# Substitutions in a minibinder against a Snodgrassella peptidase

The starting design was a 65-residue minibinder that rested against a helical, largely acidic face of a peptidase from Snodgrassella. The target sequence may represent only one domain of that protein.

Target sequence: MSANDYSDDDISTICQQWLERAVIGLNLCPFARRPYQLHRLRFSISHARHTDAFLDLLENELRLLLQTPATEIETTLVIEPKLFADFEVFLDVVALAEQVLEDIDATGTIQIAPFHPNFQFADEPAEDITNYTNRSPYPILHLIRESSIDQAVAAFPDAGSIYERNKTLLRTMGTEGWSSLGIKYPLQKKH

Starting binder sequence: MLLRYRMLLRFIEERYGHDPEKRAEWRRSWATPEGRARIFAAFKEWVRRSDLPPEDKEALLRDED

Co-folded model of the target and the binder:
């Protein structure tokens, strides 16, 4: 096997380290810690060979989340380790993922949050550290119950301030601080 | 749903190509109900003019349930 054919266990370990060290460790997402600690966060690693098969897999994962109690699966990370290394390709997939939600009548029940190794917010330079809130080791679609968002908002003062708090944290930390977390990015070119 | 996703992806590639600016254009349009309706109308016309089998055209042209 080539050195680029990471096992599902390797991919899971890399993503768990990112979750523990960045998302939870820096408190970037106020509702990630509890589902992760309670083993209610599902990792779904895609083996789709083409984008259409990935969207079909996404539909199946959305239906599973809808049909499963939150005490068993509260939230899902759909991880695509191969197909969407190009961020523009990934953005097309994100746009079509919103159609998948609509096709299964889940708009307003489930929200999809995108993550990508080269994530870039609209109208921001690619090097802006504030993009790092969404820079995962692999392309990821995070499937979030609206009810889980509602609970998190109710439990935290002013959920609207988390965005500004995260930007301040990342700007203070800098790229050197981020690198010190030791998060592996298998799809990025080495520097 | 696999046929629908496959044909829609092919239509988008054919209509918008690989130019990042044109891809961003379709995504902005897709983000609104009005823009999505226009793109679906163009997609359905593209299906009608295609060489797809009649049963595939029927499946793709069916109104949403």
């Amino acid at each position: 096997m080539s050195a680029n054919d990471y096992s599902d266990d390797d991919i899971s370990t890399i993503c768990q380290q990112w979750l523990e060290r960045a998302v939870i460790g820096l408190n970037l997402c106020p509702f990630a810690r509890r589902p992760y600690q309670l083993h209610r966060l599902r990792f779904s690693i895609s083996h789709a060979r083409h984008t259409d098969a990935f969207l079909d897999l996404l539909e199946n994962e959305l239906r599973l989340l809808l049909q499963t109690p939150a005490t068993e699966i509260e939230t899902t990370l759909v991880i695509e380790p191969k197909l969407f290394a190009d961020f523009e390709v990934f953005l097309d997939v994100v746009a079509l993922a919103e159609q998948v939600l609509e096709d299964i009548d889940a708009t307003g029940t489930i929200q999809i949050a995108p993550f990508h190794p080269n994530f870039q917010f609209a109208d921001e330079p690619a090097e802006d550290i504030t993009n790092y809130t969404n820079r995962s080791p692999y392309p990821i679609l995070h499937l979030i119950r609206e009810s889980s968002i509602d609970q998190a908002v109710a439990a935290f003062p002013d959920a609207g301030s988390i965005y500004e708090r995260n930007k301040t944290l990342l700007r203070t930390m800098g790229t050197e601080g981020w690198s010190s977390l030791g998060i592996k990015y298998p799809l990025q070119k080495k520097h | 749903m696999l046929l629908r996703y496959r044909m829609l992806l092919r239509f988008i590639e054919e209509r918008y190509g690989h130019d990042p600016e044109k891809r961003a254009e379709w995504r902005r349009s897709w983000a609104t109900p009005e823009g999505r309706a226009r793109i679906f109308a163009a997609f359905k016309e593209w299906v009608r003019r295609s060489d797809l089998p009649p049963e595939d055209k029927e499946a793709l042209l069916r109104d949403e349930d």

In binder helix 1, Tyr5, Leu8, Leu9 and Ile12 covered a target patch that included Leu55, Leu96 and Val100, while Arg4 and Arg6 formed salt bridges with target Asp103 and Asp52, respectively. Helix 2 directed Arg23 and Arg27 at target Asp92 and laid Trp26 and Trp30 over target Ala95 and Leu96. From helix 3, Arg36 paired with target Glu102.

All structures were computed, and each verdict on binding came from a predicted interface score rather than a measurement.

## Step 1: p.Met1Gly, p.Met7Phe and p.Leu9Pro

With p.Met1Gly, p.Met7Phe and p.Leu9Pro, the binder outperformed the starting design in silico and became the running best. Gly1 gave up methionine's contacts with target Glu59 and Asp103, position 7 still had no steady partner, and Pro9 kept target Thr51 but left Asp52 and Leu96. The binder shifted, bringing its Tyr5, Arg6 and Arg36 to target Leu96, His50 and Gln99, respectively. Proline may have reshaped helix 1, but no substitution could be credited individually.

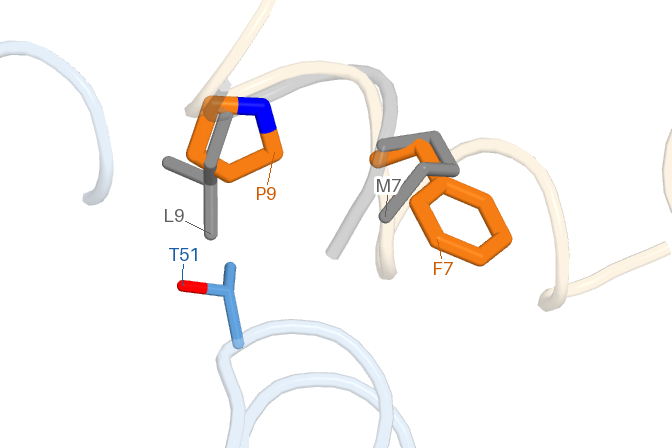
The substitutions p.Leu9Pro and p.Met7Phe are shown with target Thr51 and the old binder laid onto the new pose, with old side chains gray, new ones orange and target residues blue. Each close-up shows one of several predicted models, with close polar atoms joined by dashes; the discussion ignores those that don't recur across predictions.

## Step 2: p.Leu2Gln, p.Ile12Lys and p.Trp30Tyr

The combination of p.Leu2Gln, p.Ile12Lys and p.Trp30Tyr scored far below the running best. Binder Leu2 had lain against target Asp56, Ile12 had grazed target Asp92, and Trp30 had covered target Ala95, Leu96 and Gln99. The variant could not be placed reliably, so contacts could not explain the drop.

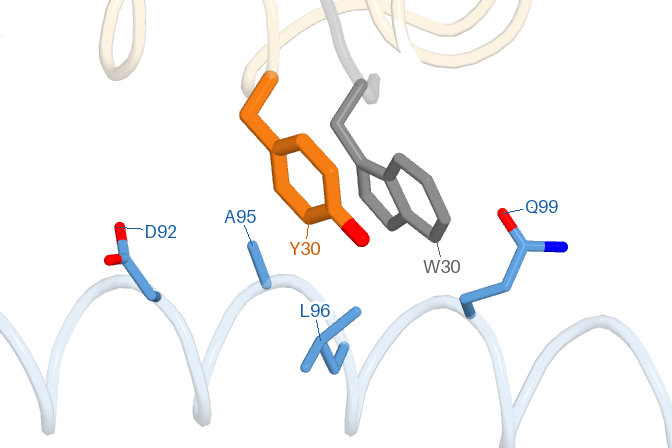
The p.Trp30Tyr site is shown with target Asp92, Ala95, Leu96 and Gln99.

## Step 3: p.Leu2Arg and p.Arg27Asn

Pairing p.Leu2Arg with p.Arg27Asn made the design far less likely to bind, by the model. Binder Arg27 had formed salt bridges with target Glu88 and Asp92 and a hydrogen bond to the Glu88 backbone. Short, neutral asparagine probably could not replace that network, although the pose was uncertain and the new charge in the binder's N-terminal loop may also have mattered.

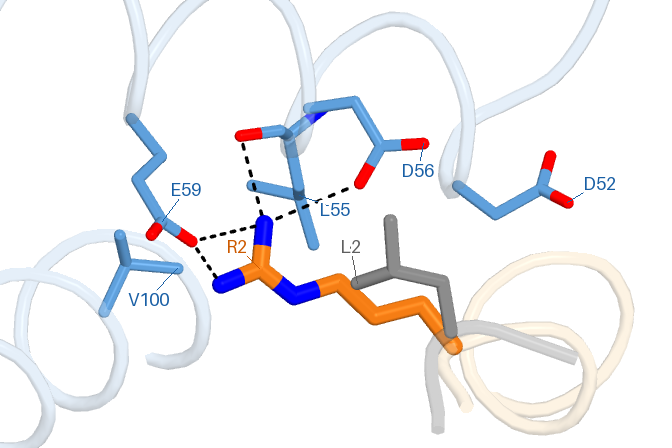
The p.Leu2Arg site is shown with target Asp52, Leu55, Asp56, Glu59 and Val100.

## Step 4: p.Tyr5Arg

On its own, p.Tyr5Arg was far inferior by the score. In helix 1, the tyrosine had rested on target Asp52, Leu55 and Leu96. Arginine gained salt bridges to target Asp56 and Glu59 but lost Leu96, and binder Arg6 lost its packing against target His50 and Asp52. The new charge pairs apparently did not make up for a ring seated on the leucine patch.

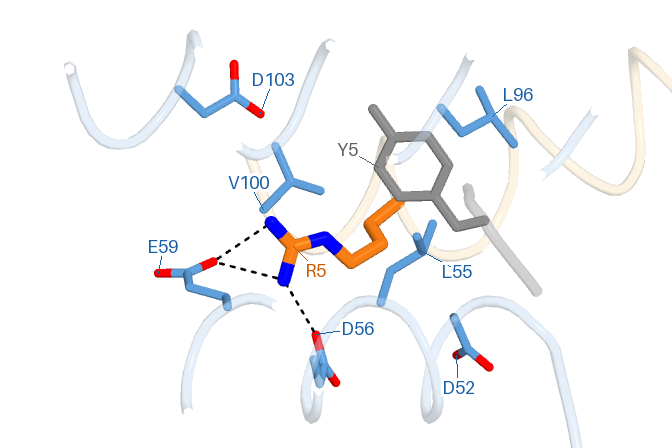
The p.Tyr5Arg site is shown with target residues including Asp52, Leu55, Asp56, Glu59 and Leu96.

## Step 5: p.Trp26Asn and p.Arg36Leu

A variant carrying p.Trp26Asn and p.Arg36Leu underperformed heavily in silico. Binder Trp26 had hydrogen-bonded to target Asp92 and leaned on target Leu96, while Arg36 had hydrogen-bonded to target Gln99. One substitution removed a broad aromatic surface and the other a hydrogen-bond donor. Either could have contributed, and no dependable pose emerged.

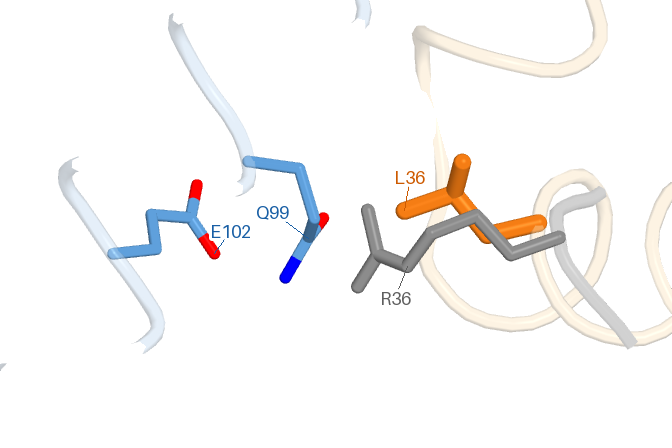
The p.Arg36Leu site is shown with target Gln99 and Glu102, with the variant laid onto the earlier pose.

## Step 6: p.Arg36Ala

The single substitution p.Arg36Ala scored far below the running best. Alanine lost the hydrogen bond and packing with target Gln99, and a restored salt bridge between binder Arg4 and target Asp103 did not compensate. Helix 3 seemed to depend on arginine's reach and hydrogen-bonding tip.

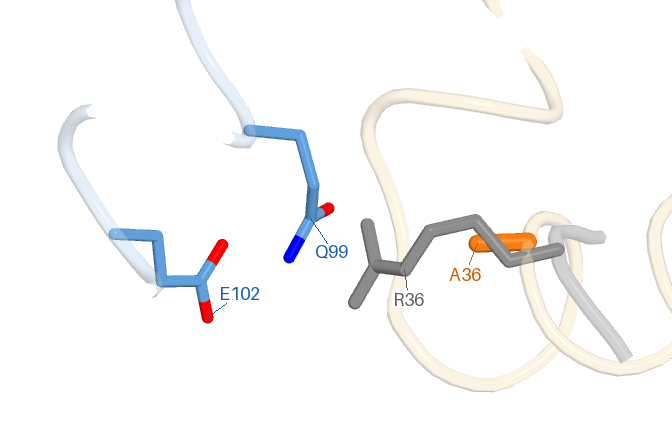
The p.Arg36Ala site is shown with target Gln99 and Glu102.

## Step 7: p.Arg27Tyr

By the model, p.Arg27Tyr left the design much less likely to bind. Its placement on the target became uncertain. Tyrosine offered bulk that might have replaced arginine's packing against target Leu91 and Ala95, but no charge for target Glu88 and Asp92, which suggested that those salt bridges helped anchor helix 2.

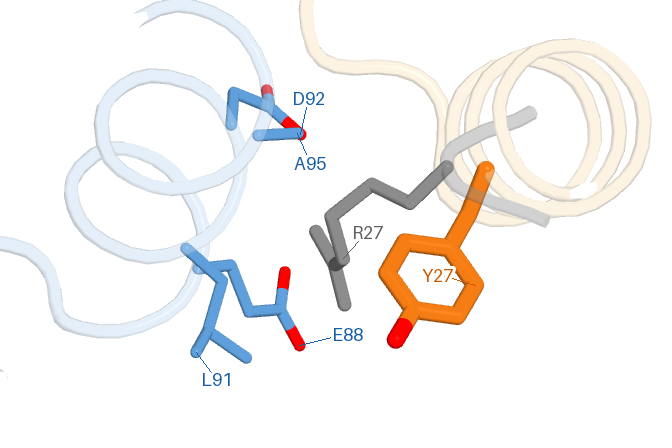
The p.Arg27Tyr site is shown with target Glu88, Leu91, Asp92 and Ala95.

## Step 8: p.Arg23Thr and p.Trp30Tyr

Together, p.Arg23Thr and p.Trp30Tyr were greatly inferior by the score. Both lay in helix 2, where Arg23 had paired with target Asp92 and Trp30 had hydrogen-bonded to the backbone of target Ala95. Threonine removed a charge and tyrosine reduced the ring size, but these effects were not separated, and the modelled complex was too uncertain to interpret.

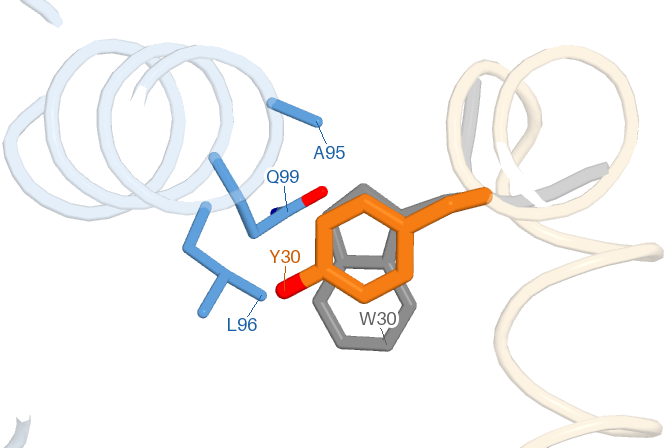
The p.Trp30Tyr site is shown with target Ala95, Leu96 and Gln99, with the variant laid onto the earlier pose.

## Step 9: p.Trp30Tyr

Alone, p.Trp30Tyr scored above the running best and was carried forward. Tyrosine lost the backbone hydrogen bond but still covered target Ala95, Leu96 and Gln99, and the backbone of binder Gly1 gained a hydrogen bond to target Asp56. Aromatic packing therefore seemed to be the main job of position 30. The result also pointed to the accompanying substitutions as the likely trouble in steps 2 and 8.

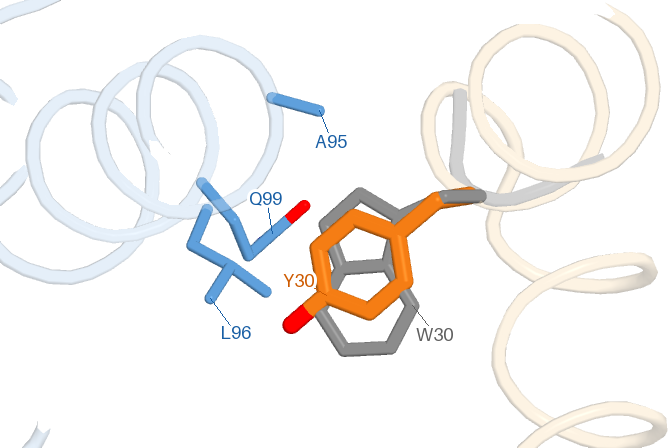
The p.Trp30Tyr site is shown with target Ala95, Leu96 and Gln99.

## Step 10: p.Trp26Lys

The p.Trp26Lys variant underperformed in silico by a wide margin. Lysine traded tryptophan's hydrogen bond and packing at target Asp92 for salt bridges with target Glu88 and Asp92. The binder moved, losing the Gly1 hydrogen bond and the Arg6 packing. The rigid ring may have set the position of helix 2 in a way that a flexible cation could not.

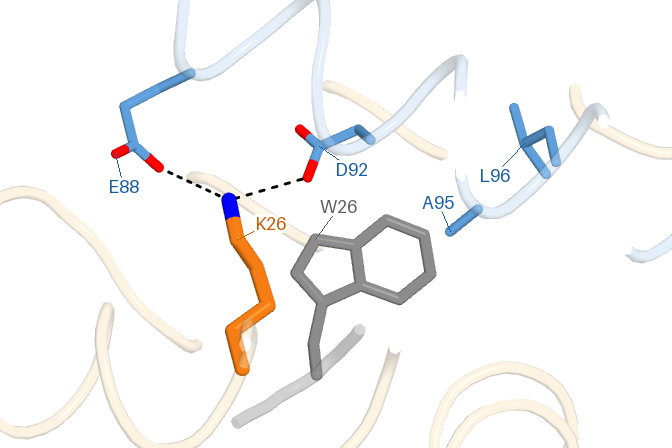
The p.Trp26Lys site is shown with target Glu88, Asp92, Ala95 and Leu96.

## Step 11: p.Pro9Ile

With p.Pro9Ile, the design was inferior by the score. Isoleucine kept target Thr51 and added Asp52, but the binder settled differently. Its Gly1 switched from target Asp56 to Glu59, Arg6 left target His50, and Trp26 lost its hydrogen bond to target Asp92. Proline's value appeared to lie in the overall fit of helix 1 more than in its own contacts.

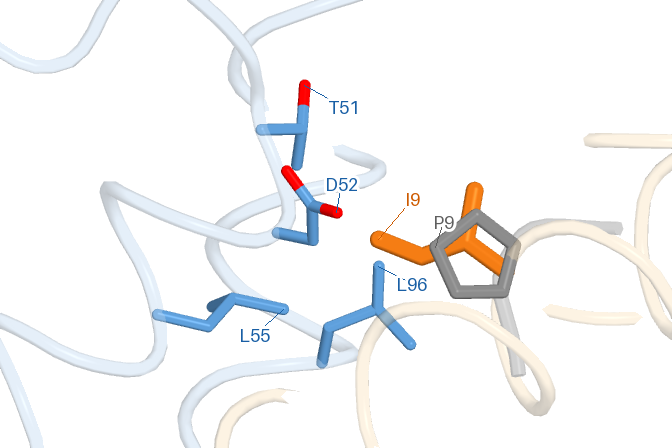
The p.Pro9Ile site is shown with target Thr51, Asp52, Leu55 and Leu96, with the old binder laid onto the new pose.

## Step 12: p.Pro20Ser and p.Lys22Glu

The pair p.Pro20Ser and p.Lys22Glu made the design more likely to bind, by the model, and both entered the running best. In helix 2, position 20 only brushed target Glu88 before and after, and position 22 had no lasting partner. Binder Arg23 gained packing against target Glu88, perhaps through a small adjustment of the helix, but the substituted residues' own contacts did not explain the gain.

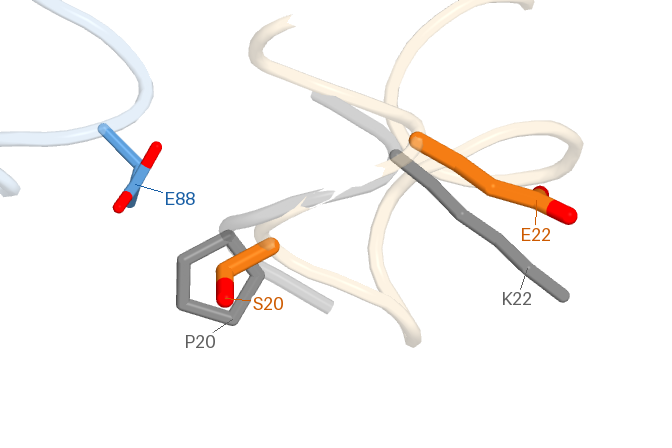
The p.Pro20Ser and p.Lys22Glu sites are shown with target Glu88.

## Step 13: p.Glu13Lys and p.Arg23Gly

A design with p.Glu13Lys and p.Arg23Gly scored below the running best. Binder position 13 lost a faint contact with target Val89, while Gly23 lost the packing against target Glu88 and the salt bridge to target Asp92. Removing arginine was a plausible cause, especially as glycine tends to loosen helices, but it was not tested alone.

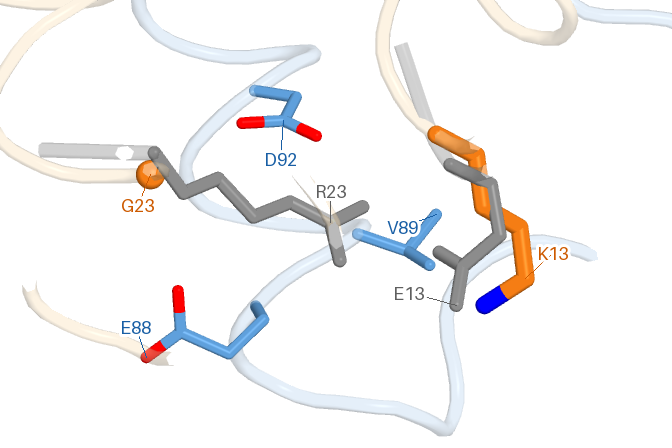
The p.Arg23Gly and p.Glu13Lys sites are shown with target Glu88, Val89 and Asp92.

## Step 14: p.Tyr5Phe, p.Ile12Met and p.Arg36Lys

Combined, p.Tyr5Phe, p.Ile12Met and p.Arg36Lys were far inferior by the score. Binder Phe5 kept target Leu55 but exchanged target Asp52 and Leu96 for Gln99, Val100 and Asp103. Binder Met12 made no steady contact, and Lys36 retained the hydrogen bond to target Gln99 while pairing with target Glu102. The Gly1 hydrogen bond and Arg6 packing disappeared, suggesting that even conservative substitutions could together unseat helix 1.

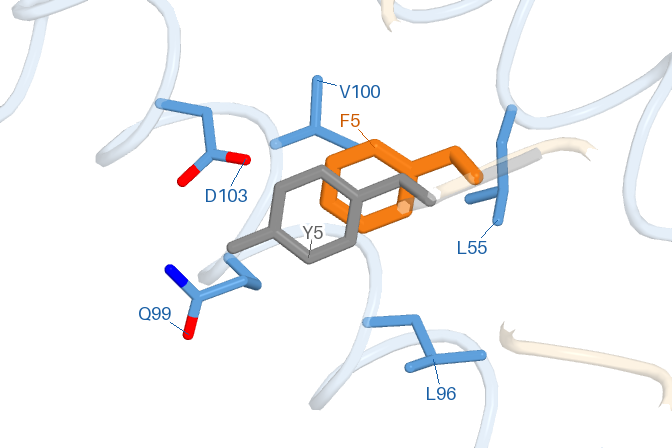
The p.Tyr5Phe site is shown with target Leu55, Leu96, Gln99, Val100 and Asp103, with the old binder laid onto the new pose.

## Step 15: p.Arg36Glu

In silico, p.Arg36Glu greatly underperformed the running best. Glutamate lost the contacts with target Gln99 and put a negative charge near target Glu102. Repulsion may have contributed, although the earlier alanine result suggested that losing arginine was costly in itself.

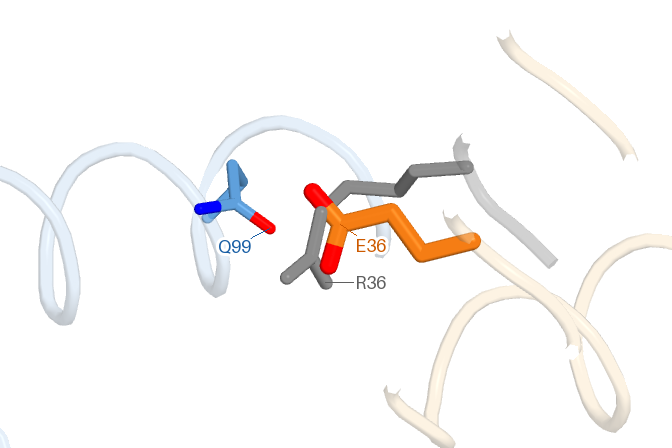
The p.Arg36Glu site is shown with target Gln99.

## Step 16: p.Arg6Tyr and p.Arg27Tyr

The variant with p.Arg6Tyr and p.Arg27Tyr was much less likely to bind, by the model. It lacked one cation that had paired with target Asp52 and another that had bridged target Glu88 and Asp92, and it had no reliable placement. Since p.Arg27Tyr had already been costly alone, this revealed little about binder position 6.

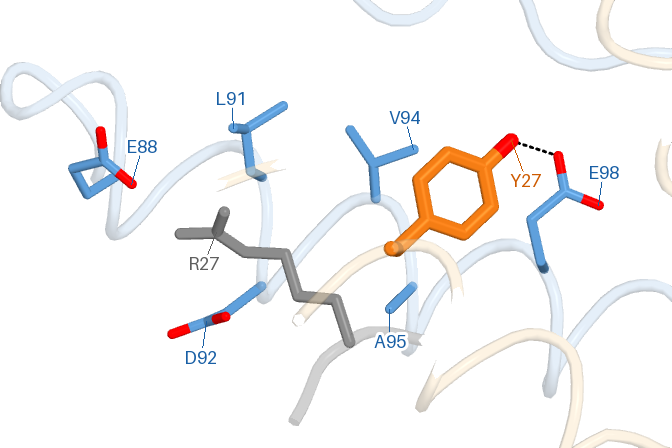
The p.Arg27Tyr site is shown with target residues including Glu88, Leu91, Asp92 and Ala95.

## Step 17: p.Arg23Asn, p.Arg27Leu and p.Arg36Glu

The trio p.Arg23Asn, p.Arg27Leu and p.Arg36Glu scored far below the running best. These arginines had linked helices 2 and 3 to target Glu88, Asp92 and Gln99. No trustworthy pose was obtained, but stripping positive charge and adding a carboxylate presumably suited this acidic surface poorly.

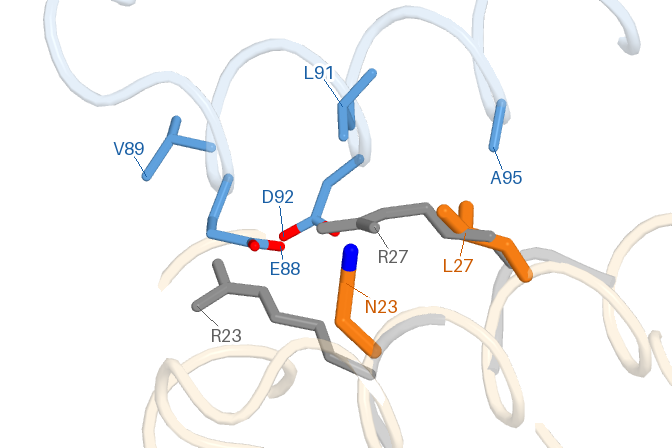
The p.Arg27Leu and p.Arg23Asn sites are shown with target Glu88, Val89, Leu91, Asp92 and Ala95, with the variant laid onto the earlier pose.

## Step 18: p.Arg6Tyr

By itself, p.Arg6Tyr was greatly inferior by the score. The arginine had lain against target His50 and Asp52 and formed a salt bridge with the latter. The variant's position could not be resolved with confidence, consistent with that charge pair helping to hold helix 1 in place.

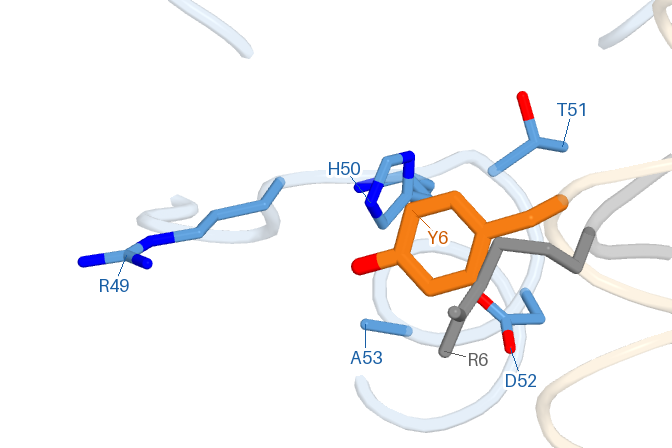
The p.Arg6Tyr site is shown with target residues including His50, Thr51 and Asp52, with the variant laid onto the earlier pose.

## The resulting design and the target's preferences

The best design overall came from step 12 and carried p.Met1Gly, p.Met7Phe, p.Leu9Pro, p.Pro20Ser, p.Lys22Glu and p.Trp30Tyr. It scored far above the starting design, and its interface was predicted with confidence.

Final binder sequence: GLLRYRFLPRFIEERYGHDSEERAEWRRSYATPEGRARIFAAFKEWVRRSDLPPEDKEALLRDED

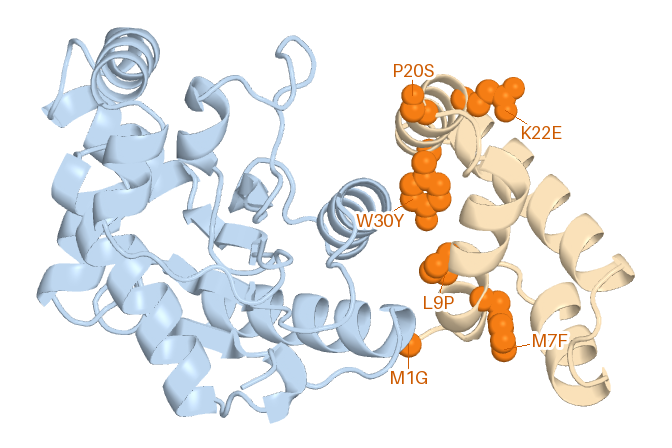
The whole final complex is shown with the target pale blue, the binder pale orange and the side chains that differ from the start as orange spheres.

The predictions favored arginine at binder position 6 for target Asp52, at 27 for target Glu88 and Asp92, and at 36 for target Gln99. Binder Arg23 also appeared useful beside target Asp92, although it was only replaced in combinations. Aromatic rings were favored over the nonpolar patch, with binder Tyr5 on target Leu55 and Leu96, and binder Trp26 and Tyr30 on target Ala95 and Leu96. Tyrosine was preferred to tryptophan at binder position 30, and proline to isoleucine at position 9.

The predictions disfavored tyrosine at binder positions 6 and 27, and alanine or glutamate at 36. They also disfavored replacing the rings at 5 and 26 with cations, even when new salt bridges formed. In the model, this surface was best matched by aromatic side chains on its nonpolar patch and arginines at the acidic and polar sites around it.